The target was the acyl-CoA dehydrogenase C-terminal domain-containing protein from Mycobacterium tuberculosis, possibly a single domain of it. Every complex and every verdict on binding below was computed by a structure prediction model; none was measured in an experiment.

Target sequence: QMCIRDRALTDVQGMAAALTGYLMAAQQDVTSLYKVGLGSVRFLMSVGDLIIGWLLQRQAAVAVAALDAGATGDERSFYEGKVAVASFFAKNFLPLLTSTREVIETLDNDIMELDEAAF

Starting binder sequence, 94 residues: SSEKVQAFLDQIEKIVEFDIILVPEDDKEIKRALKEVEKEIKKLKKAIKDDDFDAALEALAKLQAEAAKVLKLNGYGEPDHPVRPKKKPKELSN

Modelled complex:
Amino acid sequence: QMCIRDRALTDVQGMAAALTGYLMAAQQDVTSLYKVGLGSVRFLMSVGDLIIGWLLQRQAAVAVAALDAGATGDERSFYEGKVAVASFFAKNFLPLLTSTREVIETLDNDIMELDEAAF
Amino acid sequence: SSEKVQAFLDQIEKIVEFDIILVPEDDKEIKRALKEVEKEIKKLKKAIKDDDFDAALEALAKLQAEAAKVLKLNGYGEPDHPVRPKKKPKELSN
């Protein structure tokens, strides 16, 4: 059973694999390059979210160590906040990357091939 | 781990470099935004190496802002969200 952060990493790795595949396919079909352009920005946004989640988790690990060492008062409240924020981000934002991965993995060129008369 | 993140950022740099090559020469604004993305990736790599959390978050925010500018310039973002309602937590709408 995968943790939320492990699922998010797998999703972003899947996005990267899909874009690389479109690039490799361009050797046989140059229009496959359009799929790289169509998906790359959403991929970059997803990478940003993954790294934010990773950085927050690193801060939370430091916070947990301080709480285990007996932090009290305002210091304890600060570290508890760091743990809560990391958990909130992972639960509320990282699962959304799965749907973005599906979009990137199923890109087609229909919009690039559409006749101008249809606009 | 830090090593995995650095390798991952190296992959991202390659994808961005390819996107820059795809941009027609007369699309200067898109090309400039992608080059800013490259610049922010380098800053992010340095910030992570230095364990500078604030610098890493700043670089990520700028990276995502420049990527969003590319999306808007290509028309991908604005037409994709015409029906998404904007919700403000406690603030009243204008």
């Amino acid at each position: 059973q995968m943790c939320i952060r492990d699922r998010a990493l797998t999703d972003v790795q899947g996005m990267a694999a899909a874009l690389t595949g479109y690039l490799m396919a361009a050797q046989q079909d140059v229009t496959s390059l359009y799929k790289v352009g169509l998906g790359s920005v959403r991929f970059l946004m997803s990478v940003g979210d993954l790294i934010i989640g990773w950085l927050l988790q690193r801060q939370a690990a430091v916070a947990v160590a301080a709480l285990d060492a007996g932090a009290t008062g305002d210091e304890r409240s600060f570290y508890e906040g760091k743990v809560a924020v990391a958990s909130f981000f992972a639960k509320n934002f990282l699962p959304l990357l799965t749907s973005t991965r599906e979009v990137i993995e199923t890109l087609d060129n229909d919009i690039m091939e559409l006749d101008e008369a249809a606009f | 781990s830090s090593e995995k993140v650095q390798a991952f950022l190296d992959q991202i740099e390659k994808i961005v470099e390819f996107d820059i090559i795809l941009v027609p020469e007369d699309d200067k604004e898109i090309k400039r935004a992608l080059k800013e993305v490259e610049k922010e990736i380098k800053k992010l790599k340095k910030a992570i190496k230095d364990d500078d959390f604030d610098a890493a978050l700043e670089a990520l925010a700028k990276l995502q802002a420049e990527a969003a500018k590319v999306l808007k310039l290509n028309g991908y973002g604005e037409p994709d969200h015409p029906v998404r309602p904007k919700k403000k937590p406690k603030e009243l709408s204008n």

The first trial made the substitution D51W, in a loop of the binder. The model could not place the starting design reliably on the target, so no contacts could be assigned to Asp51. D51W was predicted to render the binder less potent than the incumbent, and the starting design was kept. The tryptophan variant could not be placed reliably either, so the contacts offer no explanation.

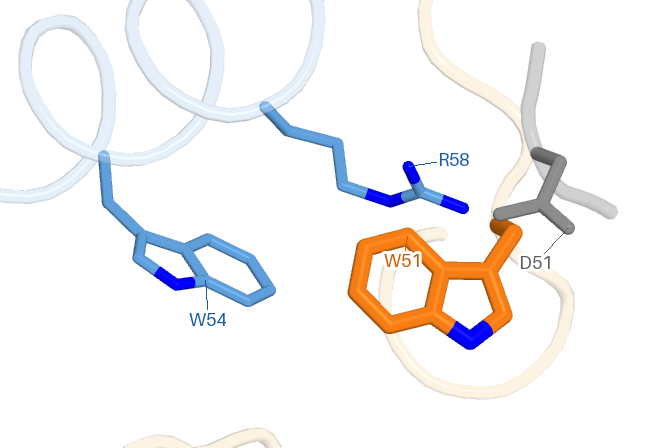
Close-up of D51W, with the old side chain in gray, the new one in orange and the target's Trp54 and Arg58 in blue. Only one of the repeated predictions is pictured each time, with dashes for its possible hydrogen bonds; the discussion ignores those that don't recur across predictions.

The second trial made L60I, in the binder's third helix. Leu60 likewise had no dependable contacts, because the incumbent was still the unplaced starting design. The substitution was predicted to be an upgrade to binding, and it was carried forward. The model now settled on a pose in which the binder's Ile60 lay against the target's Gly48, Ile51 and Ile52. Isoleucine and leucine are equally greasy, so the difference probably lies in side-chain shape.

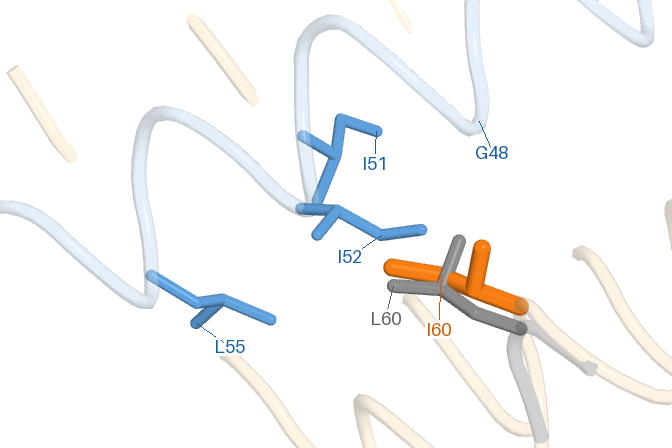
Close-up of L60I, with the target's Gly48, Ile51, Ile52 and Leu55.

The third trial combined I60L with P85L. The first restored the original leucine in helix 3; the second replaced a loop proline that rested on the target's Met112. The predicted binding call for the pair was a loss, and the incumbent stood. The pose was no longer reliable, so no new contacts could be read. The result agrees with the preference for isoleucine at position 60, but the two changes came together and the share of P85L is unknown.

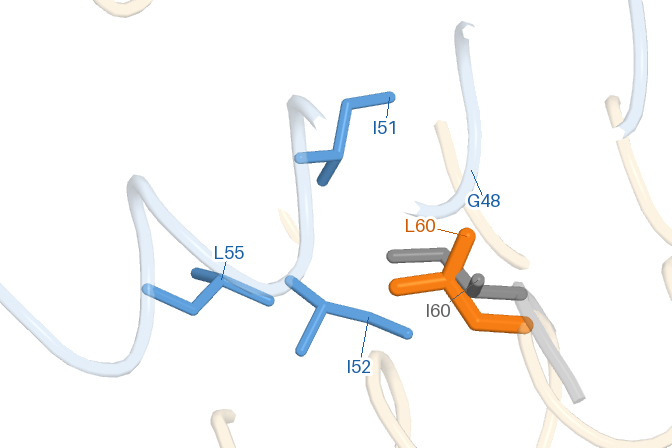
Close-up of I60L, with the target's Gly48, Ile51, Ile52 and Leu55.

The fourth trial made Q64D/Y76F. In the incumbent, the side chain of the binder's Gln64, in helix 3, hydrogen-bonded to the backbone of the target's Met45 and to Asp49, and also lay against Met45 and Gly48. Tyr76, in the following loop, touched the target's Leu38. The predicted result was a probable impairment, and the pair was dropped. No reliable pose remained. Aspartate would bring a negative charge towards the target's own Asp49, a likely source of repulsion, although Y76F may have contributed.

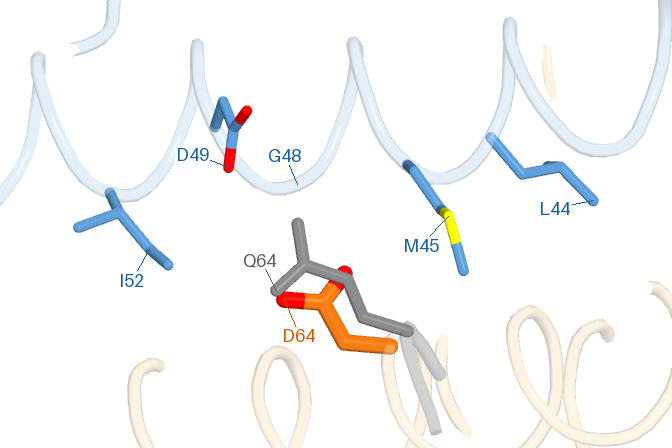
Close-up of Q64D, with the target's Leu44, Met45, Gly48, Asp49 and Ile52.

The fifth trial made A68L/K86Q. Ala68, in helix 3, only grazed the target's Met45, and Lys86, in the C-terminal loop, had no lasting contact. The double substitution was predicted to make the binder more potent than the incumbent, and it became the new one. Leu68 now sat firmly against Met45, while Gln86 made only a slight contact with the target's Phe119. The larger nonpolar side chain at position 68 plausibly helped, though the trial did not separate the two changes.

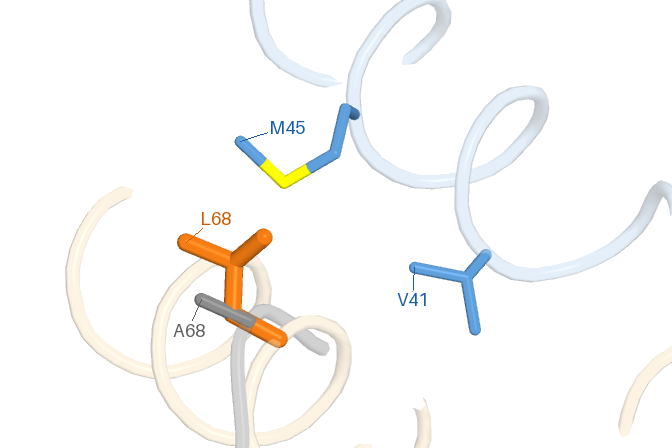
Close-up of A68L, with the target's Val41 and Met45.

The sixth trial made D51L/L63V. In the incumbent, the binder's Asp51 formed a salt bridge with the target's Arg58, and Leu63, in helix 3, packed against the target's Leu44. The pair was predicted to be a severe downgrade to binding and was not kept. The pose was lost. Leucine cannot form a salt bridge, and valine offers less nonpolar surface than leucine; either change could have done the damage.

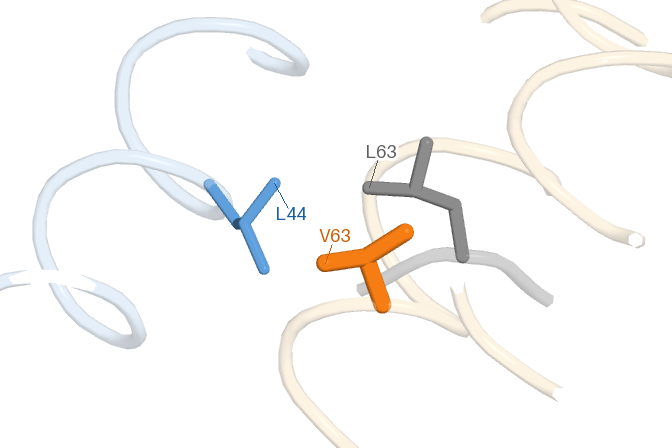
Close-up of L63V, with the variant laid onto the earlier design's pose and the target's Leu44 shown.

The seventh trial made L44E/F53Y. The binder's Leu44, in helix 2, packed against the target's Ile51, and Phe53, in helix 3, covered the target's Leu55 and Gln59. The predicted binding call was a large loss, and the incumbent remained. No trustworthy pose was left to inspect. Glutamate would set a charge against a greasy isoleucine, which is probably unfavorable, but the effect of F53Y cannot be separated from it.

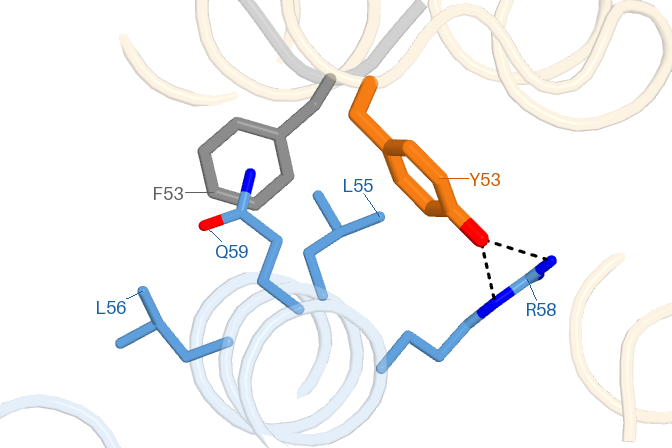
Close-up of F53Y, with the target's Leu55, Leu56, Arg58 and Gln59.

The eighth trial made A56F/R84W. Ala56, in helix 3, packed on the target's Leu55, and Arg84, in the C-terminal loop, made a marginal contact with the target's Phe119. The predicted outcome was a probable and large impairment, so neither substitution was retained. The pose again became unreliable. Phenylalanine may have been too bulky where alanine had fitted closely, but this is uncertain with R84W present as well.

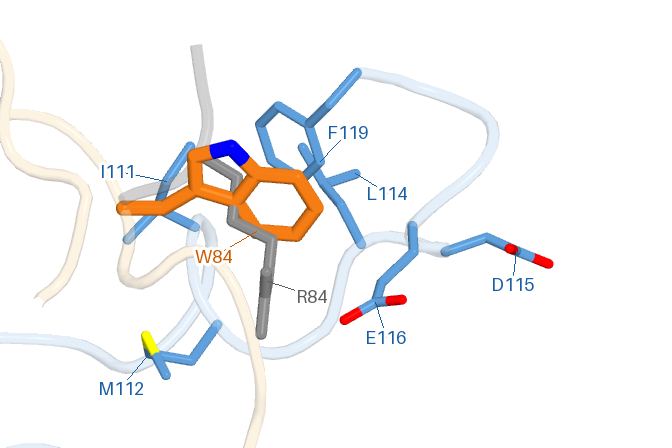
Close-up of R84W, with the variant laid onto the earlier design's pose and the target's Ile111, Met112, Leu114, Asp115, Glu116 and Phe119 shown.

The ninth trial made N74R alone, near the end of helix 3. Asn74 had no lasting contact with the target. The substitution was predicted to render the binder far more potent than the incumbent, which it replaced. The side chain of Arg74 hydrogen-bonded to the backbone of the target's Gly37, and elsewhere the binder's Gln86 gained a hydrogen bond to the backbone of the target's Tyr34. The longer, polar arginine probably reached a partner that asparagine had not.

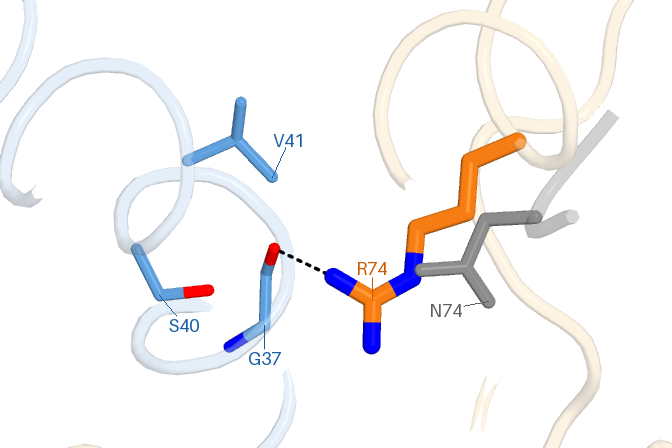
Close-up of N74R, with the target's Gly37, Ser40 and Val41.

The tenth trial made L44V/Q86R. By now the binder's Leu44 only brushed the target's Ile51, whereas Gln86 hydrogen-bonded to the backbone of Tyr34 and packed on the target's Gly37 and Met112. The pair was predicted to be a downgrade to binding, and the incumbent was retained. Neither new residue held a lasting contact, and the binder's Lys88 and Leu92 both came away from the target's Tyr34. The loss of the contacts made by Gln86 may explain the result, though L44V was not tested separately.

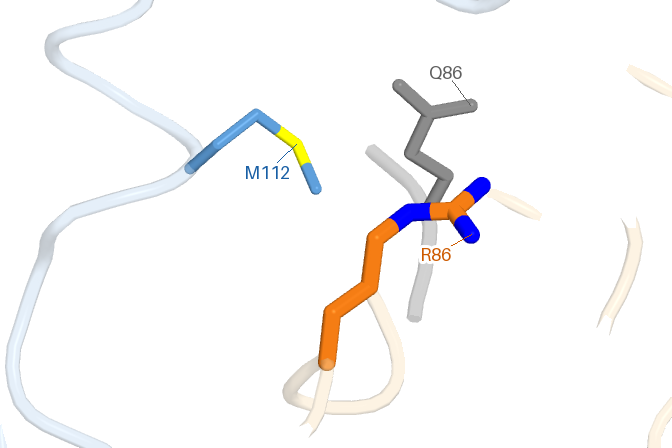
Close-up of Q86R, with the old binder laid onto the new pose and the target's Met112 shown.

The eleventh trial made V83E, in the C-terminal loop. Val83 lightly touched the target's Ile111 and Phe119. The predicted binding call was a loss, and the substitution was discarded. Glu83 had no lasting contact, and the nearby Gln86 lost its contacts with Tyr34, Gly37 and Met112. A charged side chain was probably a poor replacement beside two nonpolar target residues.

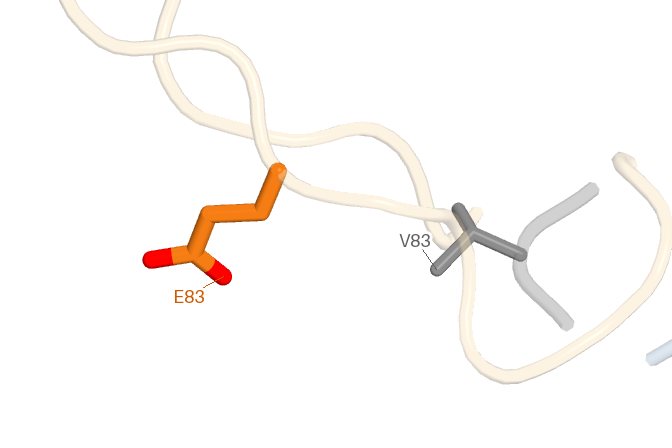
Close-up of V83E, with the old binder laid onto the new pose and no target residue close enough to be drawn.

The twelfth trial made H81E, in the same loop. His81 had no lasting contact with the target. The substitution was predicted to be a probable impairment, and a large one, so the incumbent stood. Glu81 touched nothing either, but contacts disappeared elsewhere: the binder's Leu57 with Ile52, Arg84 with Phe119, and Gln86 with the backbone of Tyr34. Nothing at position 81 itself explains so large an effect.

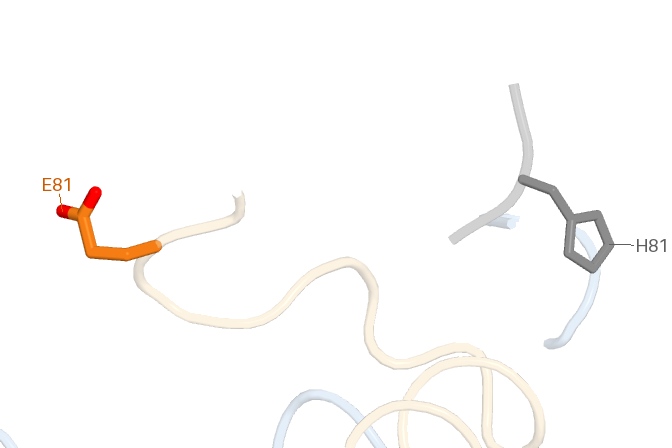
Close-up of H81E, with the old binder laid onto the new pose and no target residue close enough to be drawn.

The thirteenth trial made V5I/F53L. Val5, in the binder's first helix, packed on the target's Trp54, and Phe53 still covered Leu55 and Gln59. The pair was predicted to leave the binder far less potent than the incumbent, and it was rejected. Ile5 added a contact with the target's Ile51, and Leu53 kept both partners of Phe53. The contacts therefore do not readily account for the drop; the loss of aromatic surface at position 53 is one possibility.

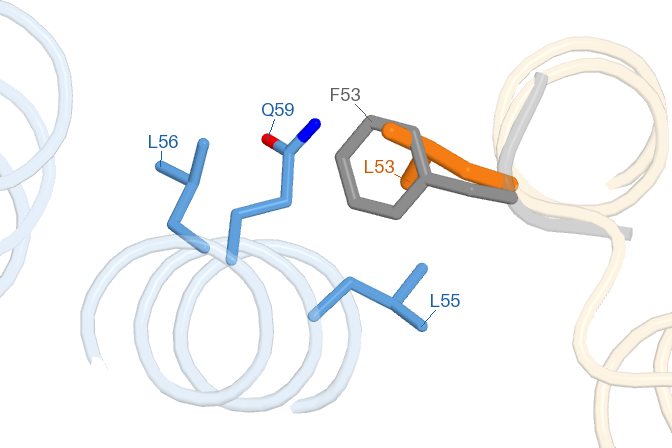
Close-up of F53L, with the target's Leu55, Leu56 and Gln59.

The fourteenth trial made I12A/L71A, trimming two nonpolar side chains. Ile12, in helix 1, packed on the target's Phe43 and Val47, and Leu71, in helix 3, on Val41. The double substitution was predicted to be an upgrade to binding and was carried forward. Ala12 kept Phe43 but not Val47, and Ala71 kept Val41. The binder's Val5 gained Ile51, while the contacts of Leu57 with Ile52, Arg84 with Phe119 and Gln86 with Tyr34 were lost. The smaller side chains may have allowed a better overall fit, but the contact list does not show it.

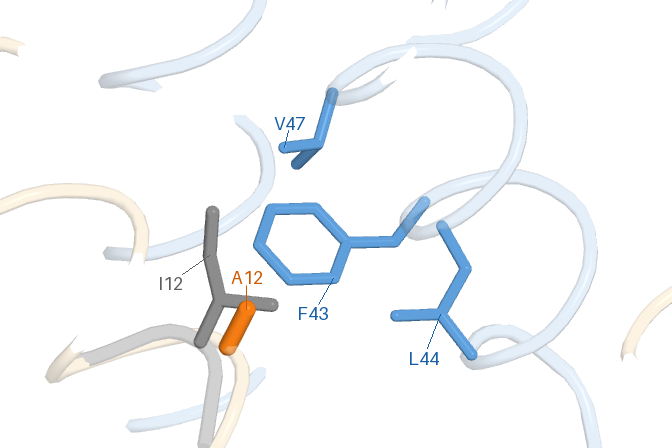
Close-up of I12A, with the target's Phe43, Leu44 and Val47.

The fifteenth trial made F8L/L63Y. Phe8, in helix 1, packed on the target's Gln13 and Leu50, and Leu63 had only a marginal contact with Leu44. The predicted binding call was a gain, and the pair entered the incumbent. Leu8 now packed on Val12 and Gln13. Tyr63 packed on Leu44, and its side chain hydrogen-bonded to the backbone of Leu44 and Gly48. Tyrosine's combination of aromatic surface and a polar hydroxyl probably suited this spot, although F8L may also have contributed.

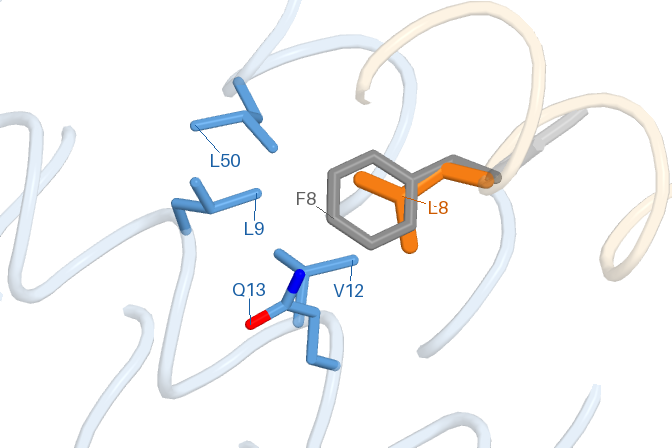
Close-up of F8L, with the target's Leu9, Val12, Gln13 and Leu50.

The sixteenth trial made A12V/L57M. Ala12 packed on Phe43, and Leu57, in helix 3, on the target's Ile52 and Leu55. The prediction was a probable wash, and the incumbent was kept. Val12 recovered Val47, and Met57 held both partners of Leu57, but Leu8 lost Gln13. All the exchanges were between nonpolar side chains, which may be why so little changed.

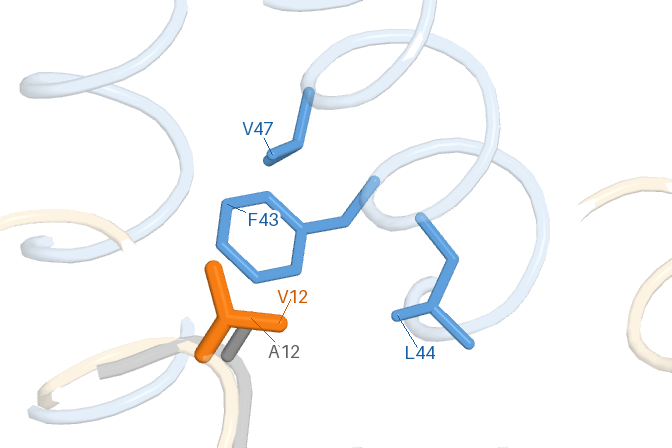
Close-up of A12V, with the target's Phe43, Leu44 and Val47.

The seventeenth trial made L44A/L57I. Leu44 barely met Ile51, and Leu57 packed as before on Ile52 and Leu55. The variant was predicted to be about as potent as the incumbent, and it was not adopted. Ala44 had no lasting contact, and Ile57 exchanged Ile52 for Leu56. Since Leu44 had contributed little, its trimming probably cost little.

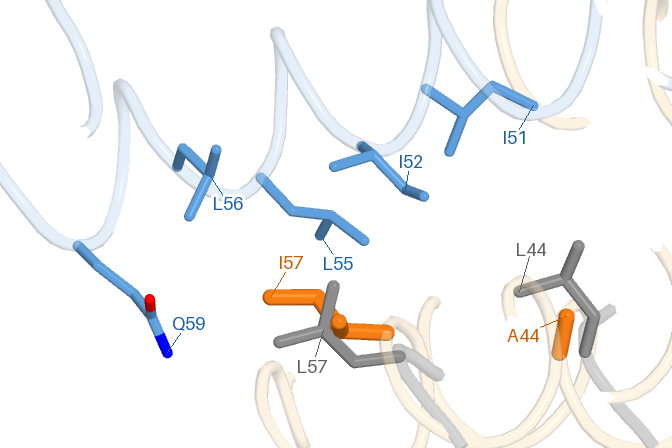
Close-up of L57I and L44A, with the target's Ile51, Ile52, Leu55, Leu56 and Gln59.

The best design was therefore the one reached with F8L/L63Y, predicted to bind far better than the starting design and placed with confidence.

Final binder sequence: SSEKVQALLDQAEKIVEFDIILVPEDDKEIKRALKEVEKEIKKLKKAIKDDDFDAALEAIAKYQAEALKVAKLRGYGEPDHPVRPQKKPKELSN

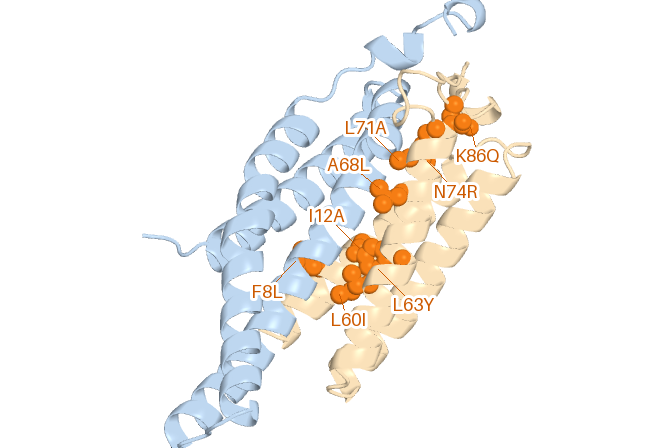
The whole final complex, with the target in pale blue, the binder in pale orange and the side chains that differ from the start as orange spheres.

The predictions favor a binder that lays a largely nonpolar helical surface on this target and adds a few well-placed polar groups. Helix 3 carried much of the interface. Position 60 favored isoleucine over leucine, against the target's Gly48, Ile51 and Ile52. Position 74 favored arginine, which reached the backbone of Gly37; this was the clearest large gain, since the substitution was made alone. Tyrosine at 63 and leucine at 68 also appeared in improved designs, but each arrived with a partner. Glutamine at 64 had suitable polar partners in Met45 and Asp49, and phenylalanine at 53 was best left alone, as both replacements fell within heavily penalized pairs.

Elsewhere, Asp51 was worth keeping for its salt bridge with Arg58: tryptophan alone was predicted to be worse, and leucine was part of a much worse pair. Bulk was not always useful. Alanine was acceptable at 12 and 71, and position 57 tolerated leucine, methionine or isoleucine in the pairs tested. At position 44, alanine appeared harmless in the last design, whereas glutamate, and to a lesser degree valine, belonged to losing pairs.

The main thing to avoid was new negative charge. Glutamate at 81 or 83 was predicted to be harmful on its own, and acidic residues at 44 and 64 accompanied losses. The C-terminal loop was sensitive even where it made no direct contact, so changes there deserve particular caution.